Researcher: Three binder side chains converge on a single valine in a strand of the target, the LytTR DNA-binding domain-containing protein from Spirosoma. The binder is a nanobody. Here are both chains, each numbered sequentially from its first residue rather than by an antibody scheme.
Target: MITQAEEGAQLLIPAYRHIQDTQLITRLEGRGNYTAVFLKDKTYPLIVSRTLKFFEDQLTDFIRINKSTMINPRYINKVIKVDAKTVSLLLSDGVLKLTSRRRVADTLARLAN
Starting binder: QVQLVESGGGLVQAGGSLRLSCAASGSIFRVILMGWYRQAPGKQRDFLAVITSGGNAYYADSVKGRFTISRDNAKNTAYLQMNSLKVEDTAVYYCAATFPNDEDPQYWGQGTQVTVSS

Structure prediction before any mutation:
């Protein structure tokens, strides 16, 4: 049975309160001490002075697929399995992101729920 | 070191066809995914198609039915057959290749111009 999706929590970063629904976030990319926050239907990401870990702790329904990338599973268009340890995700906006080898099993398990 | 070289771009009339090639040079890697993107002036880069080493292809809705991606694994070369071309297909076309590692391992070509005239 598919569990009904919950509404996303609001992001607790006052400078970005215009992000009222975390489900508008398509993916996050860590860039050292900064995170690029990609939003649905926006050309440019918001650059936030927080590490990816800060977001990982708050966005528990997002999947960290490698050292620098967290994905909102709502925006995964296709899961491209090349082999048992090689999985790429095609996002709804056409972005391709490779899952790190050590995270493949967890990523697939989370997507199967 | 991996290099991707696109070829086959040029000027074509609307309704025409063009075949792009992308050769991945460098004998070091198996290429696991090869794909095509395009970027028109002032716009974001758009995904067009991607193909796995096993031959499974995935397409953007905007080109499905008009464009066909294929690859020759022995040559590490991908092809994009573009049919029924429209003026809005005018863009720089980029090849991309994905290699296995723990980082975001995508390599890009320098691009080839496709211009579709009415």
């Amino acid at each position: 049975m598919i569990t009904q999706a919950e509404e996303g929590a609001q992001l607790l970063i006052p400078a970005y309160r215009h992000i009222q629904d975390t489900q508008l976030i398509t993916r996050l990319e860590g860039r050292g001490n900064y995170t690029a926050v990609f939003l649905k239907d926006k050309t440019y990401p918001l650059i936030v002075s927080r590490t990816l870990k800060f977001f990982e702790d708050q966005l528990t329904d997002f999947i960290r697929i490698n050292k620098s990338t967290m994905i909102n599973p709502r925006y995964i268009n296709k899961v491209i399995k090349v082999d048992a340890k090689t999985v790429s995700l095609l996002l709804s906006d056409g972005v391709l992101k490779l899952t790190s080898r050590r995270r493949v099993a967890d990523t697939l398990a989370r997507l199967a729920n | 070191q991996v290099q991707l070289v696109e070829s086959g771009g040029g000027l074509v009339q609307a309704g025409g066809s063009l075949r792009l090639s992308c050769a991945a040079s460098g004998s070091i890697f198996r290429v696991i995914l090869m794909g095509w993107y395009r970027q028109a002036p002032g716009k974001q880069r758009d995904f067009l198609a991607v193909i796995t080493s096993g031959g499974n292809a995935y397409y953007a809705d905007s080109v499905k039915g008009r464009f066909t991606i294929s690859r020759d694994n022995a040559k590490n070369t991908a092809y994009l057959q573009m049919n029924s071309l429209k003026v809005e297909d005018t863009a720089v076309y980029y090849c991309a290749a994905t290699f296995p590692n723990d980082e975001d391992p995508q390599y890009w070509g320098q691009g080839t111009q496709v211009t579709v005239s009415s």
Which side chains are those, and what surrounds them?

Modeller: The valine is the target's Val82, touched by the binder's Ile32 and Leu33 from CDR1 and Thr52 from CDR2. Nearby, the binder's Tyr58 rests on the target's Ile80, its Val50 on Leu96, and its Phe47 on Leu90 and Gly94. Polar contacts frame this greasy centre: the side chain of the binder's Tyr37 hydrogen-bonds to the backbone of the target's Gly94, and the binder's Asp104 forms a salt bridge with the target's Lys97. All of this is computed, the structures and the binding outcomes alike; none of it is measured.

Researcher: The first trial pairs L33Y in CDR1 with S53N in CDR2. Does it leave the binder binding the target better or worse than the current lead, which is the starting design?

Modeller: Much worse, according to the predictions, so the starting design stays. In the lead, the binder's Leu33 sits against the target's Val82 and Ser53 only grazes it. The variant gives no dependable arrangement, so its new contacts can't be read. Perhaps tyrosine's extra bulk and hydroxyl suit that greasy spot poorly, but the two substitutions are not separated.

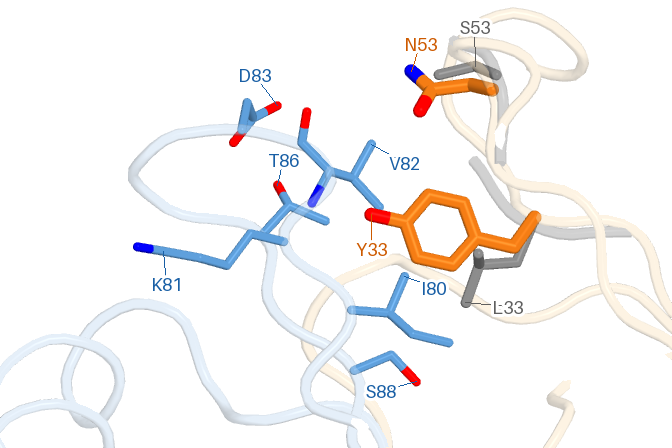
Close-up of L33Y and S53N laid onto the earlier pose, with the old side chains gray, the new ones orange and target residues including Ile80, Val82 and Thr86 blue. Only one of the repeated predictions is pictured each time, with dashes for its possible hydrogen bonds; the description keeps to bonds found in a majority of the models.

Researcher: Next trial, same two positions: L33N with S53Y. Favourable or unfavourable for binding?

Modeller: Unfavourable, and the predicted loss is again large. The lead is unchanged. Leu33's contact with the target's Val82 is what the substitution puts at risk, and once more the model doesn't settle on a placement. A likely reason is that asparagine is polar where the target offers a hydrophobic side chain. Tyr53 may matter too.

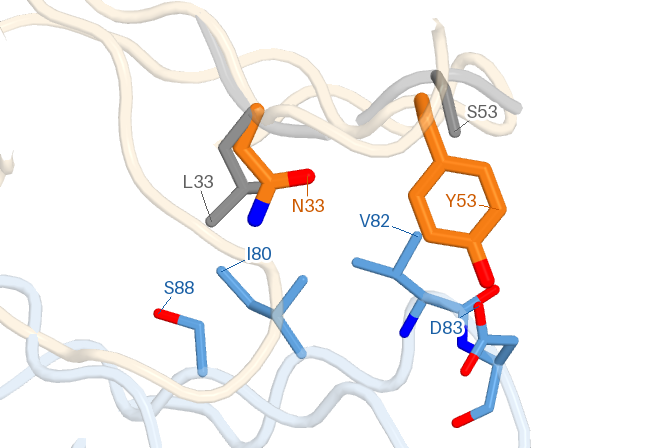
L33N and S53Y laid onto the earlier pose, near the target's Ile80, Val82, Asp83 and Ser88.

Researcher: This trial takes V50L in CDR2 and P105I in CDR3. Is the variant predicted to be an improvement on the current lead?

Modeller: No, a step backward in the predictions, though a plain one rather than a large one. The lead stands. The contacts don't explain it. Leu50 keeps the target's Leu96 and adds Ile80, while position 105 has no steady contact before or after. Elsewhere the binder's Glu103 gains contact with the target's Asn66, and Asp104 gains a hydrogen bond to Ser68. More contacts do not guarantee a better prediction.

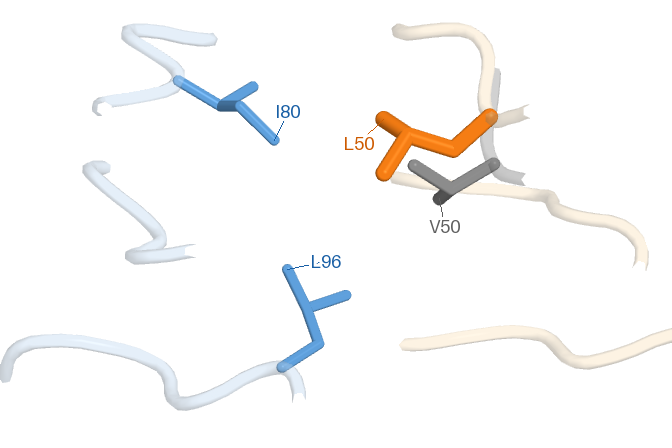
V50L beside the target's Ile80 and Leu96.

Researcher: How do I32L in CDR1 and T98R, P100L and P105R in CDR3 together change the binder's engagement with the target?

Modeller: They weaken it, by a plain margin in the predictions, and the lead is kept. Ile32 touches the target's Val82 and Thr86; Leu32 keeps only Val82. Arg98 replaces a light touch on Leu98 with firmer contact, and its side chain hydrogen-bonds to the backbone of Leu96. Leu100 shifts its faint contact from Leu98 to Arg101, Arg105 reaches nothing steady, and Glu103 now meets Leu98. One possible cost is Arg98's positive charge lying close to the target's Lys97, but four substitutions share the result.

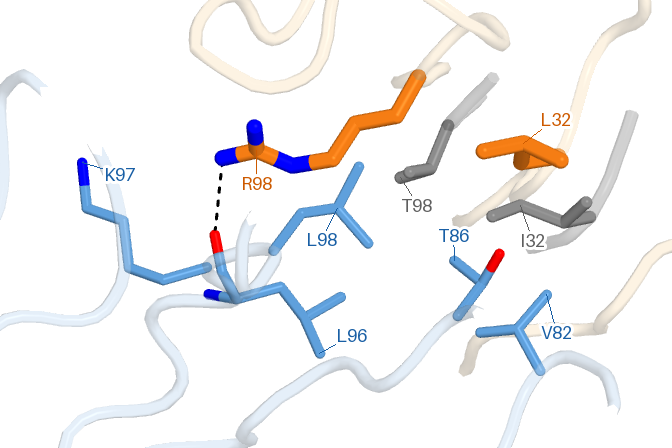
I32L and T98R near the target's Val82, Thr86, Leu96, Lys97 and Leu98.

Researcher: A trial with Y58W in CDR2 and T98K in CDR3. Better or worse than the current lead?

Modeller: Worse, with a large predicted drop, so nothing carries forward. In the lead, the binder's Tyr58 lies on the target's Ile80 and Thr98 just reaches Leu98. The variant's position at the interface is too uncertain to describe. Tryptophan's greater size may be hard to fit at 58, though the lysine could equally be at fault.

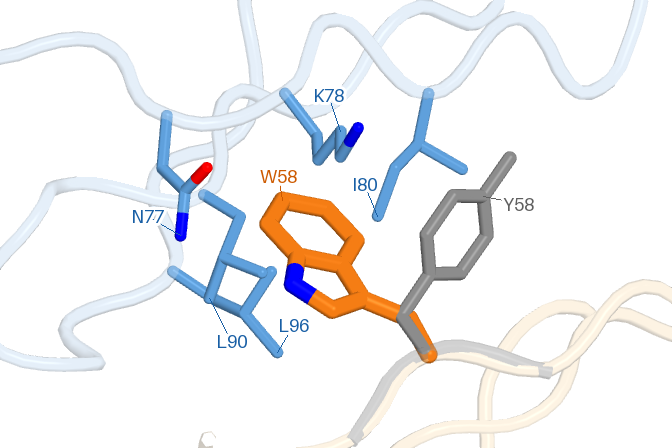
Y58W laid onto the earlier pose, near the target's Asn77, Lys78, Ile80, Leu90 and Leu96.

Researcher: L33W comes with N101S in CDR3. Favourable or unfavourable?

Modeller: Unfavourable, and strongly so in the predictions; the lead remains the starting design. Leu33 again starts against the target's Val82, while Asn101 makes only slight contact with Leu98. No trustworthy placement emerges for the variant. Tryptophan is greasy but far larger than leucine, so bulk is a reasonable suspect, with N101S as an unseparated partner.

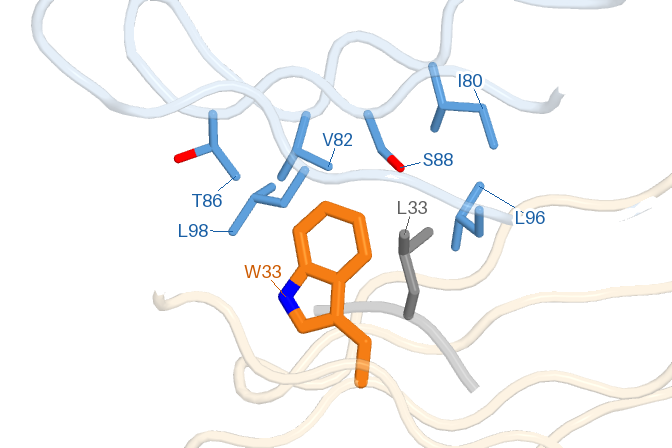
L33W near the target's Ile80, Val82, Thr86, Ser88, Leu96 and Leu98.

Researcher: Would the T98L and P100A variant, both in CDR3, be an improvement on the current lead?

Modeller: Yes, a predicted improvement, and it becomes the current lead. Thr98 touches only the target's Leu98, lightly; Leu98 of the binder makes light contact with the target's Ser88, Leu96 and Leu98. Ala100 keeps proline's slight touch on the target's Leu98, and the binder's Leu33 gains contact with Leu96. Leucine's greasier side chain plausibly suits the target's leucines better than threonine, but the pair shares the credit.

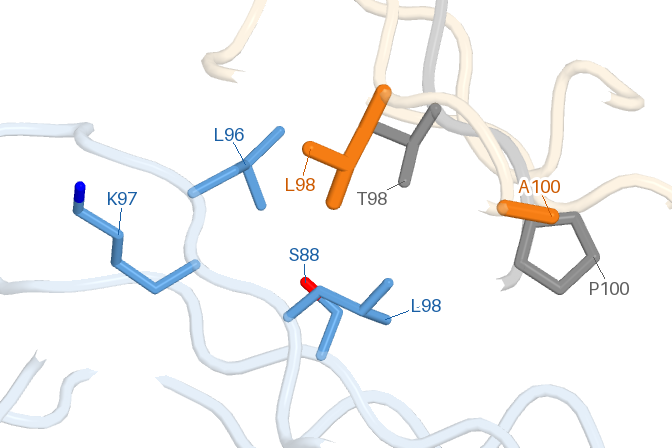
T98L and P100A near the target's Ser88, Leu96, Lys97 and Leu98.

Researcher: How do L33H and Y58E change engagement when made in that new lead?

Modeller: They weaken it greatly in the predictions, and the lead holds. It has the binder's Leu33 on the target's Leu96, and Tyr58 on Lys78 and Ile80. With both replaced, the model finds no reliable fit. Both substitutions put more polar groups where the lead uses hydrophobic surface, which may be the trouble; neither is isolated.

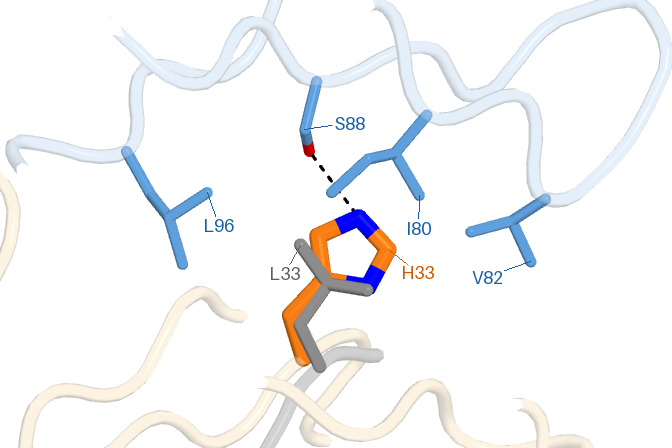
L33H near the target's Ile80, Val82, Ser88 and Leu96.

Researcher: Then I28T in CDR1 with L98R in CDR3. Is the binder better or worse off?

Modeller: Neither; predicted binding looks about equal, and the lead isn't replaced. Position 28 has no steady target contact either way. Arg98 still lightly touches the target's Leu96 and Leu98 but gives up Ser88, and the binder's Leu33 loses its hold on Leu96. Arginine's long carbon chain may partly stand in for leucine here.

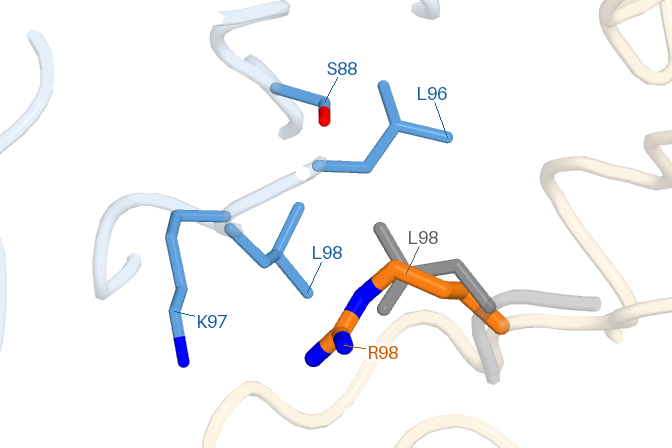
L98R near the target's Ser88, Leu96, Lys97 and Leu98.

Researcher: This trial joins Y58F in CDR2 with L98F, F99L and D102A in CDR3. Favourable or unfavourable for binding?

Modeller: Unfavourable, by a large predicted margin, so all four are dropped. The lead has Tyr58 on the target's Lys78 and Ile80, Asp102 on Leu98 and Ser100, and lighter contacts from Leu98 and Phe99. None of their replacements can be placed with confidence. Y58F removes just a hydroxyl, yet with four substitutions at once the contacts can't say which one hurts.

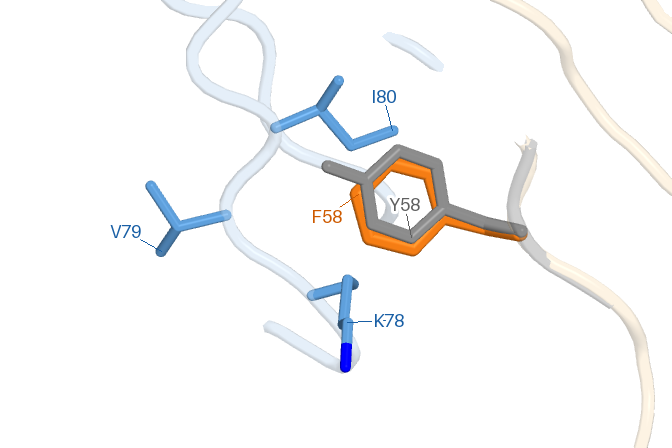
Y58F laid onto the earlier pose, near the target's Lys78, Val79 and Ile80.

Researcher: Two CDR1 neighbours change together here, I32M and L33I. An improvement on the current lead?

Modeller: No, a large step backward as predicted, and the lead survives. It has the binder's Ile32 on the target's Thr86 and Leu98, and Leu33 on Leu96. The variant's interface is unresolved. Isoleucine and methionine are both hydrophobic, so lost greasiness is not the answer; the shape of the side chains may matter, but the contacts don't show it.

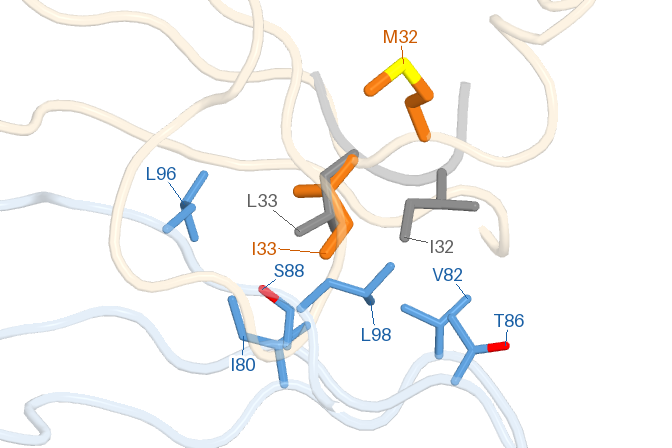
I32M and L33I laid onto the earlier pose, near the target's Ile80, Val82, Thr86, Ser88, Leu96 and Leu98.

Researcher: How does L33F, paired with D102S in CDR3, change engagement?

Modeller: It weakens engagement, and the predicted loss is large. The lead stays put. Leu33's contact with the target's Leu96 and Asp102's with Leu98 and Ser100 are the ones at stake, and the model offers no firm replacement for either. Phenylalanine keeps the greasy character but adds an aromatic ring, perhaps more than the site accommodates. D102S may contribute.

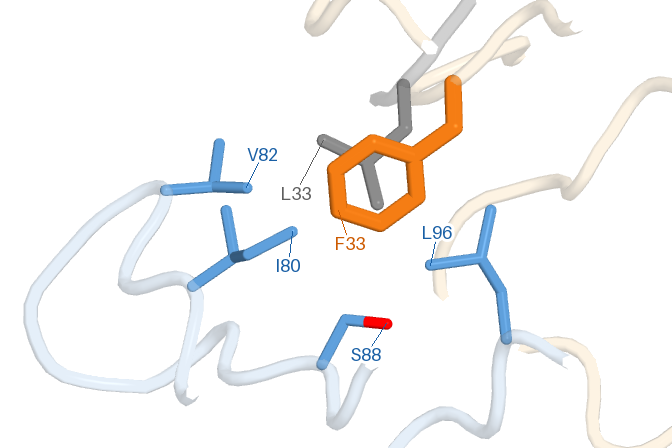
L33F near the target's Ile80, Val82, Ser88 and Leu96.

Researcher: Now I32V in CDR1, with E103Y, P105G and Q106S in CDR3. Better or worse?

Modeller: Better, in the predictions, and all four carry forward into a new current lead. Glu103 only brushes the target's Lys67, whereas Tyr103 lies against Asn66, Leu98 and Ser100, and its backbone hydrogen-bonds to Ser68. Val32 keeps Thr86 but loses Leu98. Gly105 gains slight contact with Leu96 and Lys97, while Ser106 touches Leu96 less firmly than glutamine. Tyrosine's broad aromatic side chain is the likeliest help, though the trial doesn't isolate it.

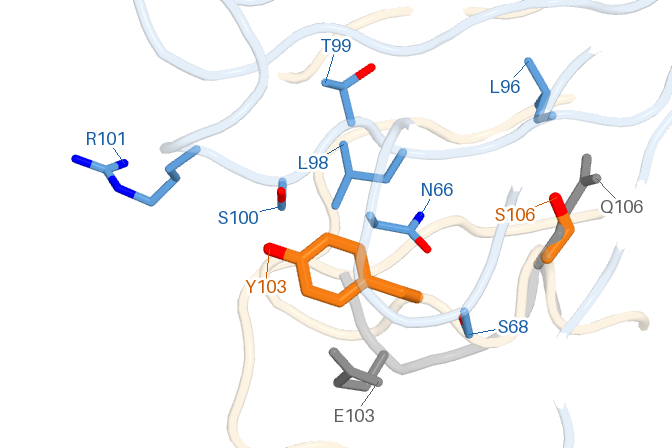
E103Y and Q106S near the target's Asn66, Ser68, Leu96, Leu98, Ser100 and Arg101.

Researcher: Is N56S in CDR2 with D102N in CDR3 favourable on top of that?

Modeller: Favourable, by prediction, and the pair becomes part of the current lead. The direct contacts hardly change: position 56 has no steady one, and Asn102 touches the target's Leu98 as faintly as the aspartate does. The binder's Leu33 does gain contact with Ile80. Removing a negative charge beside a greasy leucine may help, but that is a tentative reading.

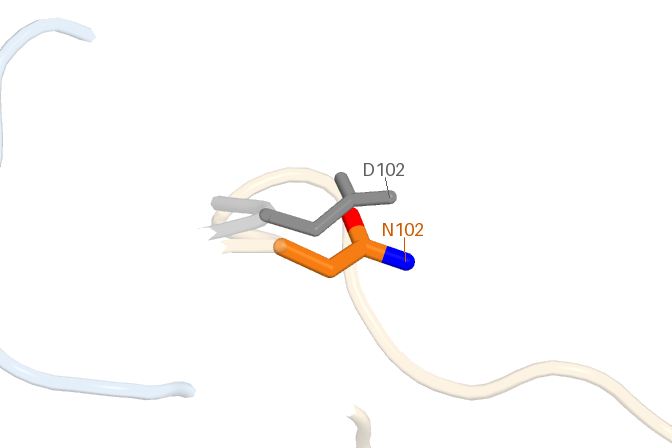
D102N, with no target residue close enough to be drawn.

Researcher: Would V31I in CDR1 with N102V in CDR3 be an improvement?

Modeller: No, roughly equal in the predictions, so the lead keeps Val31 and Asn102. Position 31 has no steady target contact before or after, and Val102 grazes the target's Leu98 just as asparagine does. With so little contact at either position, a small effect is unsurprising.

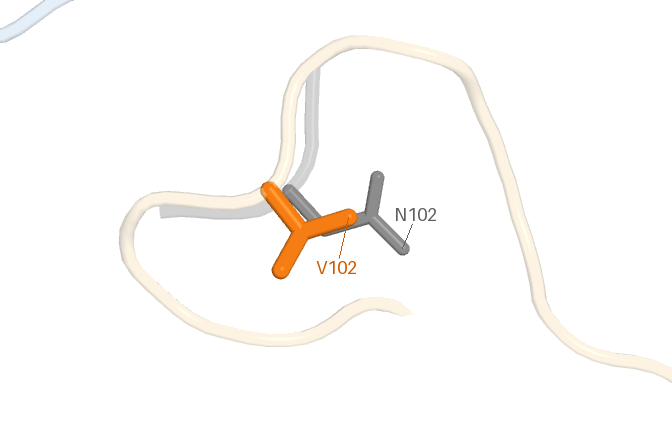
N102V, with no target residue close enough to be drawn.

Researcher: How do V32L, S53D, L98R and Y103R together change engagement?

Modeller: They weaken it, with a large predicted loss, and the lead stands. Tyr103 touches the target's Asn66, Leu98 and Ser100; Arg103 holds nothing steadily. Leu33 also loses Ile80 and Leu96, and Tyr58 loses Lys78. Other changes look harmless: Leu32 keeps Thr86 and adds Val82, Asp53 still skims Val82, Arg98 stays on the target's Leu98, and Gln44 gains Thr43. Losing the aromatic side chain at 103 is the most visible damage, though not a proven sole cause.

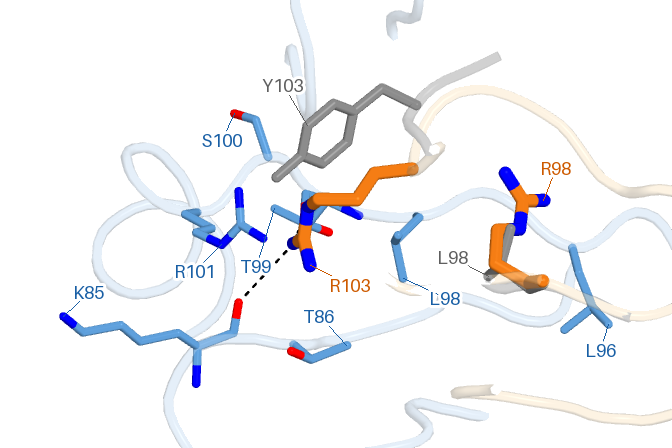
Y103R and L98R, with the old binder laid onto the new pose, near the target's Lys85, Thr86, Leu96, Leu98, Ser100 and Arg101.

Researcher: V31I returns, now with S53I in CDR2. Better or worse than the current lead?

Modeller: Neither; the two are predicted to bind about equally, and the lead is unchanged. Ile31 still finds no steady partner, and Ile53 touches the target's Val82 as lightly as serine does. The added greasy surface probably gains little because it makes no firmer contact.

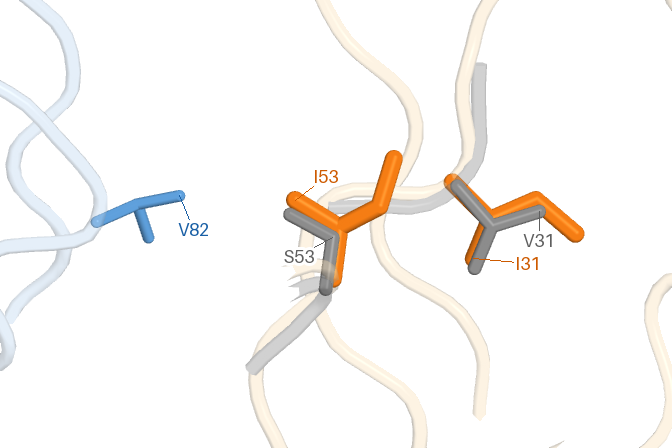
V31I and S53I near the target's Val82.

Researcher: And F99Y, D104V, G105L and S106A, all in CDR3. Favourable or unfavourable?

Modeller: Unfavourable, with a large predicted drop, so none is kept. Asp104 lightly touches the target's Ser68 and Lys97; Val104 touches Leu96 and Lys97 instead. Leu105 gains firm contact with Leu96, but Tyr99 and Ala106 lose their slight ones. Further off, Leu33 loses Ile80 and Tyr37 loses its packing against Gly94, despite a new contact from Val32 to Val82 and a backbone hydrogen bond between Tyr103 and the target's Leu98. Losing a negative charge near Lys97 may hurt, but four substitutions are mixed together.

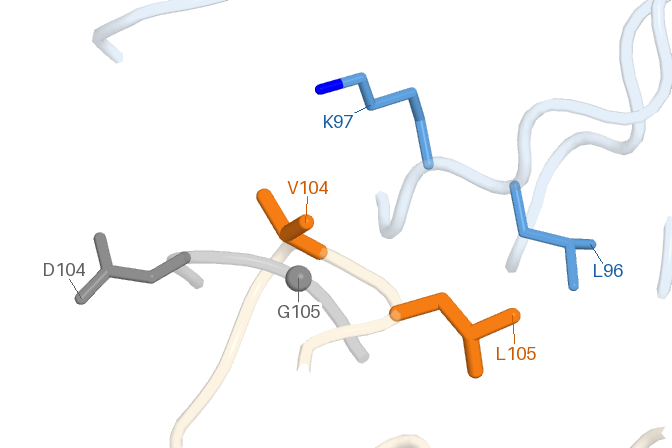
D104V and G105L, with the old binder laid onto the new pose, near the target's Leu96 and Lys97.

Researcher: With no trials left, which design leads?

Modeller: The one carrying I32V, N56S, T98L, P100A, D102N, E103Y, P105G and Q106S. It is predicted to bind far better than the starting design, and its modelled interface is confident.
Final binder: QVQLVESGGGLVQAGGSLRLSCAASGSIFRVVLMGWYRQAPGKQRDFLAVITSGGSAYYADSVKGRFTISRDNAKNTAYLQMNSLKVEDTAVYYCAALFANNYDGSYWGQGTQVTVSS

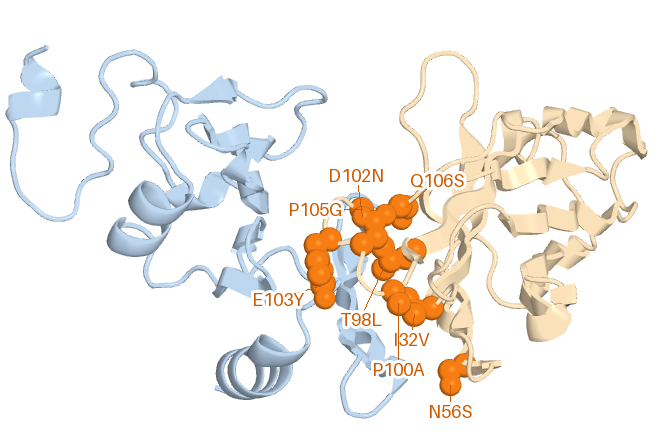
The whole final complex, target pale blue and binder pale orange, with the side chains that differ from the start as orange spheres.

Researcher: So what does this target want from a binder?

Modeller: The predictions favour a greasy centre with polar contacts around it. At position 33 they favour leucine, which meets the target's Ile80 and Leu96 in the final model. Tyrosine, asparagine, tryptophan, histidine, isoleucine and phenylalanine all appear there in much weaker variants, though always with a partner substitution. Tyrosine looks best kept at 58, against Lys78 and Leu90; tryptophan, glutamate and phenylalanine fare badly there, again never alone.

At 103, a large aromatic side chain is favoured, spanning the target's Asn66, Leu98 and Ser100. Glutamate does less there, and arginine loses the contact. Position 32 suits a compact valine against Thr86; leucine and methionine occur only in weaker combinations. Position 98 is more forgiving: leucine arrives with a gain, and arginine is neutral in one trial but part of losing groups in others.

Around the edge, the final model has the binder's Arg30 in a salt bridge with the target's Asp83, Tyr37 bonded to Gly94's backbone, Phe47 on Leu90 and Thr52 on Val82. No trial tests those four, so keeping them is simply the cautious choice. Keeping Asp104 near Lys97 also seems prudent. Positions 31 and 102 offer more freedom, since V31I and N102V change little.

What to avoid, on these predictions, is polar or oversized side chains at 33, loss of the aromatic at 103, and trust in contact gains alone: V50L gains a contact, yet its trial still comes out worse.